User: The target is a YdhR family protein from Gammaproteobacteria.

Target sequence: MMELHSEWVEIMHIQVVTFSSDISRDDYEAMVLEGAPVWAAVPSLIIKHFVYNFEEHKFGGIYLWEDEESMQEYCKSDLFKSVIEHPAFSDHKSQIFEVHELGRIMQENK

Starting minibinder: QSEEERIDELEKRMDRSLEEMEERADRLAAAGKESSARRLRILARAYRSFLGFMMNLERSYLEKQEQ

The two are predicted to dock like this:
């Protein structure tokens, strides 16, 4: 039997955050440009996709985390709160998924 | 009013976070890790710029609600 202990806390997690806004395209794009280097420095965040649908006024982020602890620390952070508590945004939803290690596929030439 | 208090609190938390980043950069530089210190100061500028943008966006949103 494989030794199963706290090291399994390195299970990758996907976090899907969505919210609604009347933000203009220009303001949204400025927010993405200003924010991208900040999110790039978040510990153990493998990638964040800034996602949008202007027709439906829906926006969000899809995050891939190396581990649950780093994701939980982000969820408590002022950075995350600066978005989800911002009065220009509403109807926040956050969904968390564990990534099955046996089915994970990654391209080498990112 | 409560929005003004929220904005003021966010500014104070932003200032503390940025100050901490600058202090860490100073410690890295003192340890001879000048490249790391420079990168951290660049990151601090980016974070300040982003949070400043978000605070300006909030003020703009609140002004629209007054109309």
């Amino acid at each position: 039997m494989m030794e199963l202990h706290s090291e399994w806390v390195e299970i990758m997690h996907i976090q899907v955050v969505t919210f609604s806004s009347d933000i203009s395209r220009d303001d949204y794009e400025a927010m993405v440009l200003e924010g991208a280097p900040v999110w790039a420095a978040v510990p153990s965040l493998i990638i964040k996709h800034f996602v949008y649908n202007f027709e439906e006024h829906k926006f969000g982020g899809i995050y891939l985390w190396e581990d649950e602890e780093s994701m939980q620390e982000y969820c408590k952070s002022d950075l995350f709160k600066s978005v989800i508590e911002h009065p220009a945004f509403s109807d926040h939803k956050s969904q968390i998924f564990e990534v099955h290690e046996l089915g994970r596929i990654m391209q080498e030439n990112k | 009013q409560s929005e003004e208090e929220r904005i003021d609190e966010l500014e104070k938390r932003m200032d503390r976070s940025l100050e901490e980043m600058e202090e860490r950069a100073d410690r890295l530089a003192a340890a001879g890790k000048e490249s790391s210190a420079r990168r951290l100061r660049i990151l601090a500028r980016a974070y300040r710029s982003f949070l400043g943008f978000m605070m300006n966006l909030e003020r703009s949103y609140l002004e629209k609600q007054e109309q």

Reply: All structures and outcomes here come from computation, not from measurement.

User: Do L57Y and E58V together make this a weaker binder?

Reply: Yes, far weaker by prediction. In the starting design, binder L57 rests against target D27 and H86, while E58 lies against target H86 and P87, with a backbone hydrogen bond to H86. The variant has no reliable placement on the target, and this step cannot separate the two substitutions. The starting design remains the incumbent, the best so far.

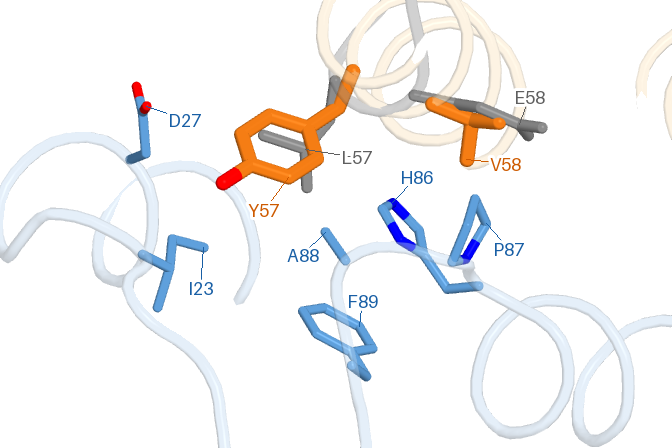
L57Y and E58V near target D27, H86 and P87, with old side chains gray, new ones orange and target residues blue. Here and below, any dashes link polar atoms that lie close in one sampled model; the text follows the consensus of the predictions, so the two can differ.

User: Is L57N predicted to bind more strongly?

Reply: No, it is predicted to bind much more weakly. The leucine's contacts with target D27 and H86 give way to an uncertain binding mode. Asparagine is similar in size but polar, so this position probably needs a hydrocarbon surface.

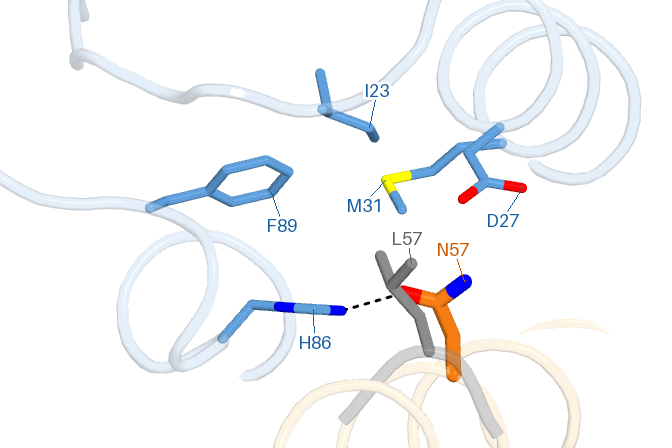
L57N beside target D27, M31 and H86.

User: Would S49M be worth keeping?

Reply: No, predicted binding declines. The serine hydrogen-bonds to target E34, whereas methionine only grazes it. The likely cost is losing a hydroxyl that suits the carboxylate, with little packing in return.

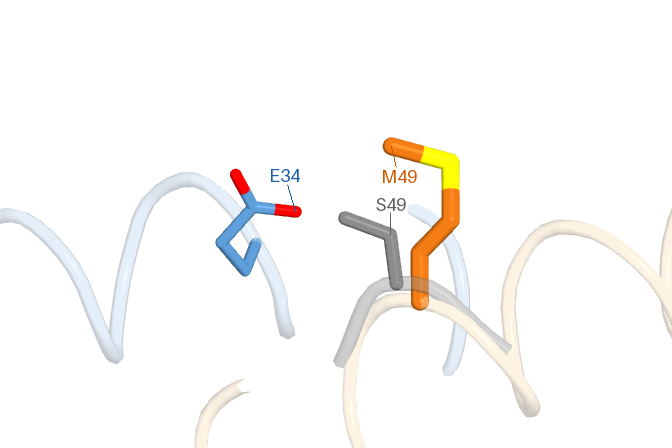
S49M beside target E34.

User: Is F50Y with Q65R a downgrade from the incumbent?

Reply: No, it is a large predicted upgrade and becomes the incumbent. Binder F50 sits against target E34, G35, W39 and L79. Tyrosine keeps those contacts, adds V38 and S82, and hydrogen-bonds to S82. Q65 has no lasting target contact, and R65 just brushes target P87. On the binder's first helix, L10 gains contact with target D78 and K81, and M14 with D78. Keeping the ring while adding a well-paired hydroxyl is a plausible explanation, but neither substitution is tested alone.

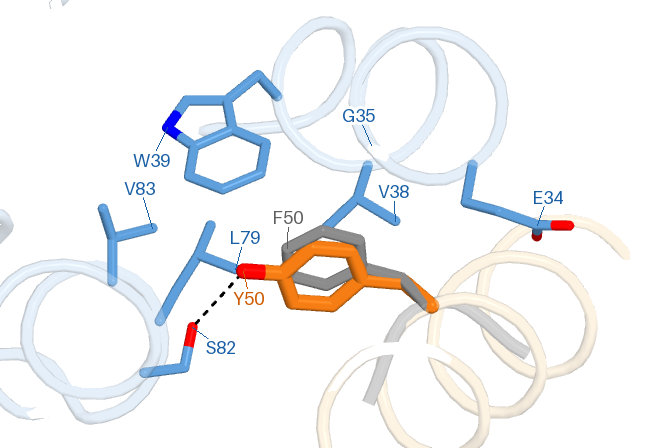
F50Y among target E34, G35, V38, W39, L79 and S82.

User: Do I7V and M54Q weaken binding?

Reply: Yes, the predicted loss is large. In the incumbent, I7 touches target P87 from the first helix, and M54 nestles against target M31 and H86, with a backbone hydrogen bond to H86. The variant finds no dependable pose. Valine shortens one nonpolar contact and glutamine makes the other polar, so either could be responsible.

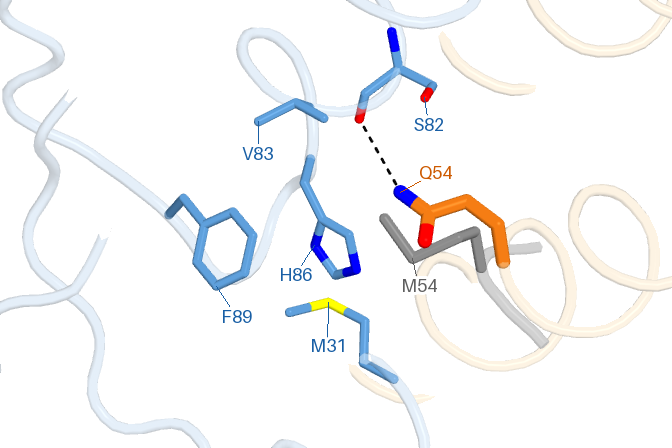
M54Q near target M31, V83 and H86.

User: Is L57Y alone predicted to bind more strongly?

Reply: No, much more weakly. Binder L57 now fits against target D27, H86 and A88, but with tyrosine the complex cannot be modelled with confidence. The larger ring may be hard to fit where the binder's second helix meets the target's H86 loop.

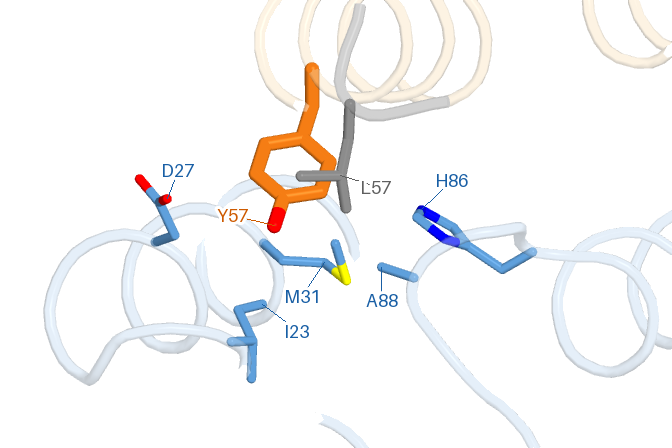
L57Y near target D27, H86 and A88.

User: Would E3Q with Y61N be worth adopting?

Reply: No, predicted binding falls sharply. Binder E3 scarcely reaches target P87, but Y61 lies against target D22, P87 and A88 and hydrogen-bonds to D22. No convincing pose remains. Asparagine lacks the reach and broad face to span those two loops, making Y61N the likelier cause, though the pairing leaves that unproven.

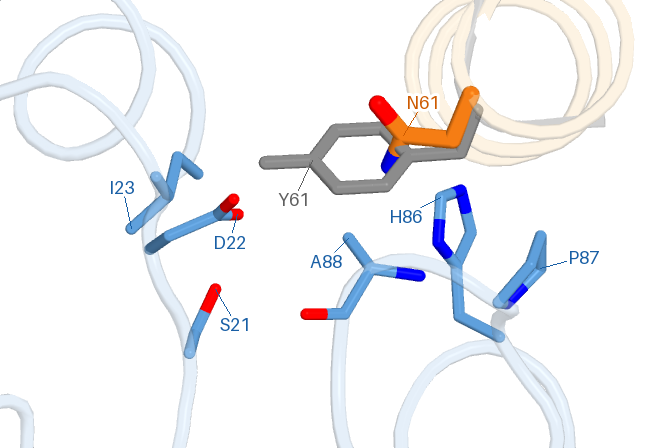
Y61N, laid onto the earlier design's pose, near target D22, P87 and A88.

User: Should L51Y count as a downgrade?

Reply: Yes, it is a predicted downgrade. Binder L51 makes no consistent target contact. Tyrosine reaches target L79 and S82 and hydrogen-bonds to the backbone of D78 and L79. However, binder L10 loses target K81 and M14 loses D78, although R13 also moves away from the like-charged K81. The new ring may displace the first helix, costing more than it adds.

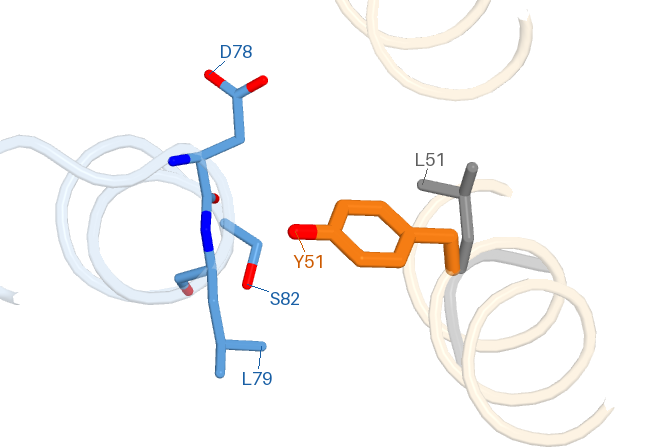
L51Y beside target D78, L79 and S82.

User: Does L57V make a weaker binder?

Reply: Yes, a much weaker one in the prediction. Where leucine meets target D27, H86 and A88, valine leaves the binder without a trustworthy placement. It is nonpolar, but shorter and less suited to a helix. Together with asparagine and tyrosine, this suggests that shape matters here as well as hydrophobicity.

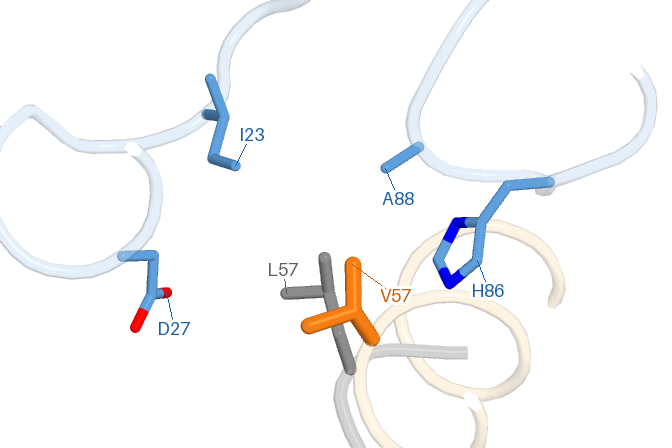
L57V, laid onto the earlier design's pose, near target D27, H86 and A88.

User: Is F53Y predicted to strengthen binding?

Reply: No, it is predicted to weaken it greatly. Binder F53 lies along a target helix, on D27, A30, M31 and E34. Tyrosine keeps the last three and hydrogen-bonds to the D27 backbone. Yet binder A46 loses target P37, L57 loses A88, and Y61 loses its hydrogen bond to D22. Making room for the hydroxyl seems to shift the binder's second helix, loosening contacts on both sides.

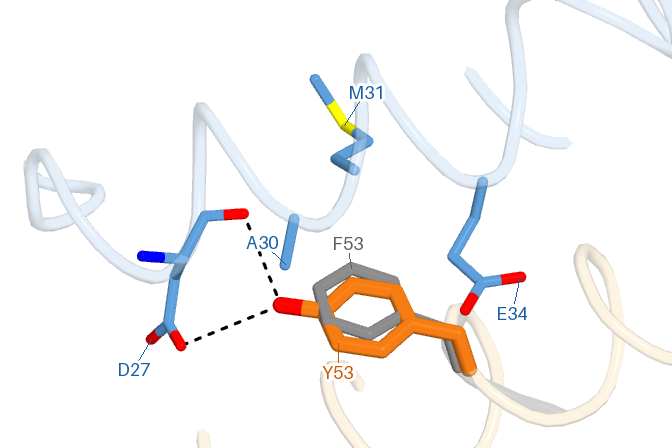
F53Y against target D27, A30, M31 and E34.

User: Would A46L be worth keeping?

Reply: No, computed binding drops steeply. The alanine's methyl sits against target P37, and with leucine there is no reliable pose. The helices probably approach too closely here for a larger side chain.

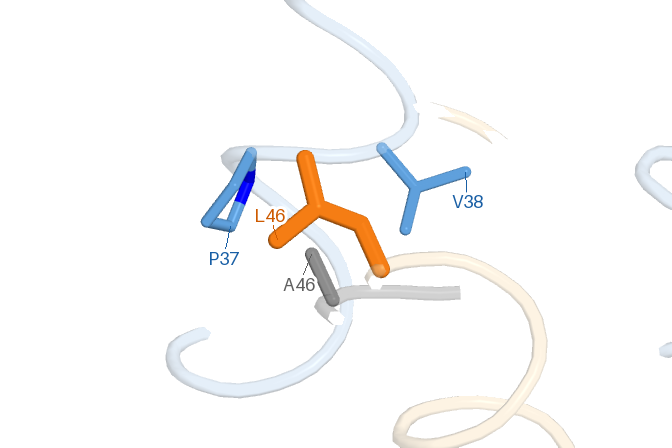
A46L beside target P37 and V38.

User: Is S60R a downgrade from the incumbent?

Reply: No, it is a predicted upgrade and is carried forward. Binder S60 has no stable contact with the target, while arginine forms a salt bridge with target D27. Its length and positive charge appear to exploit an acid at the edge of the interface without disturbing the packing.

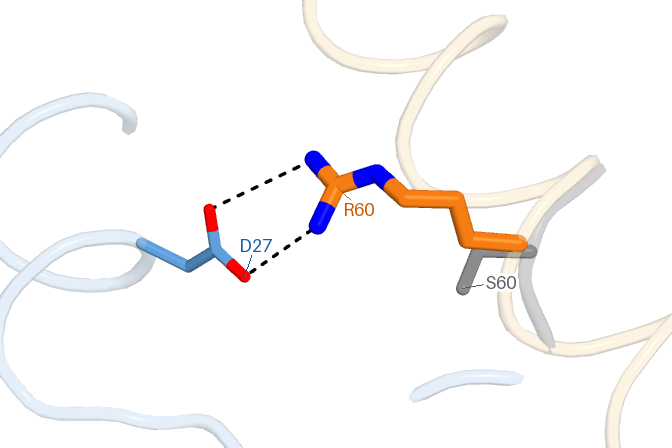
S60R beside target D27.

User: Does A46D weaken binding?

Reply: Yes, greatly, according to the prediction. Aspartate still touches target P37, as alanine does, but the binder's first helix loses contacts: R6 with target E85, I7 with P87 and L10 with D78. A charge suits the nonpolar proline poorly, and since leucine also fares badly, extra bulk may be the shared problem.

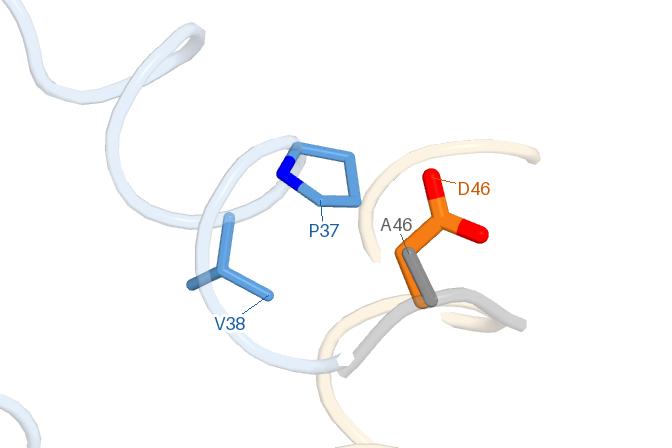
A46D beside target P37 and V38.

User: With R60 in place, is L57Y predicted to bind more strongly?

Reply: No, again far more weakly. The leucine's fit against target D27, H86 and A88 gives way to an unresolved pose, so the nearby salt bridge does not appear to compensate.

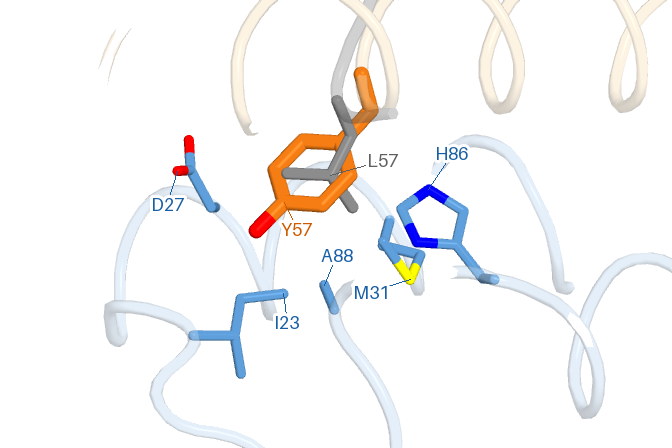
L57Y near target D27, M31, H86 and A88.

User: Would E58A be worth adopting?

Reply: Yes, predicted binding improves, and this becomes the incumbent. Like glutamate, alanine lies against target H86 and P87 and keeps the backbone hydrogen bond to H86, which needs no carboxylate. Binder E3 settles against target P87, while R6 loses E85. These small changes do not clearly explain the gain. A compact, helix-favoring residue may simply sit more easily against this loop.

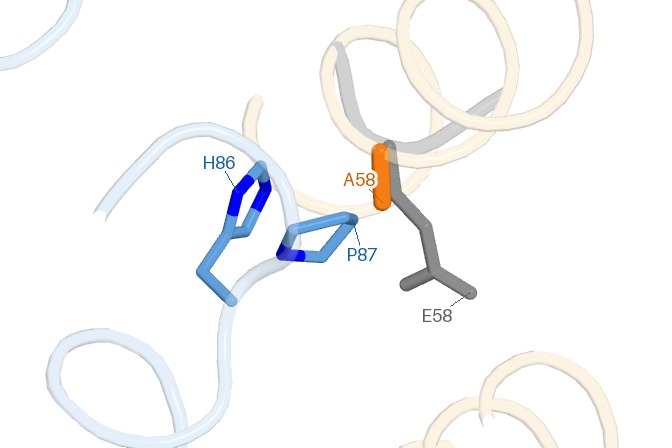
E58A beside target H86 and P87.

User: Is E3L with L57Y a downgrade?

Reply: Yes, a predicted downgrade. Binder position 3 loses its contact with target P87. This time Y57 does have a pose, keeping target D27, H86 and A88 and adding I23 and F89. But binder A58 loses its hydrogen bond to target H86, Y61 its bond to D22, and R65 its bond to the P87 backbone. The ring may gain packing at its neighbors' expense, though its effect cannot be separated from that of E3L.

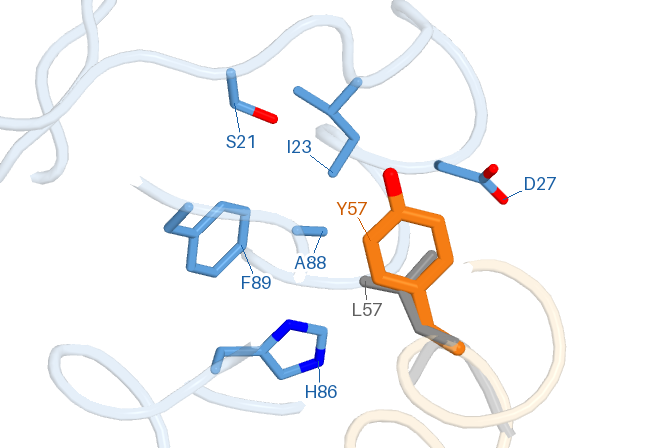
L57Y among target I23, D27, H86, A88 and F89.

User: Which design is best overall?

Reply: The one carrying F50Y, E58A, S60R and Q65R. It is predicted to bind far better than the starting design, with a confidently modelled interface.

Final sequence: QSEEERIDELEKRMDRSLEEMEERADRLAAAGKESSARRLRILARAYRSYLGFMMNLARRYLEKREQ

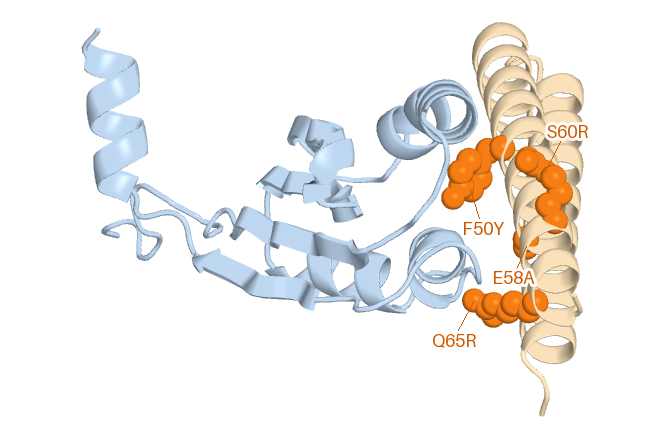
The final complex, with the target pale blue, the binder pale orange and side chains that differ from the start as orange spheres.

User: What does this target want from a binder?

Reply: The predictions favor a closely fitted, largely nonpolar face on the binder's second helix. That means a small A46 against target P37, an unmodified F53 ring over A30 and M31, and leucine at 57 between D27 and H86. Alanine is preferred to glutamate at 58. Binder M54, against target M31 and H86, and Y61, spanning D22 and P87, also look worth keeping, though each is changed only alongside another substitution.

Polar groups are favored where a partner is within easy reach: binder S49 with target E34, R60 with D27, and probably Y50 with S82, which arrives together with R65 by P87. The first helix supports this face, with binder I7 on target P87 and L10, R13 and M14 around D78.

The predictions disfavor bulk or charge at binder position 46, methionine at 49, tyrosine at 51 or 53, and tyrosine, asparagine or valine at 57. A new hydrogen bond or extra packing appears to help only when the surrounding contacts survive.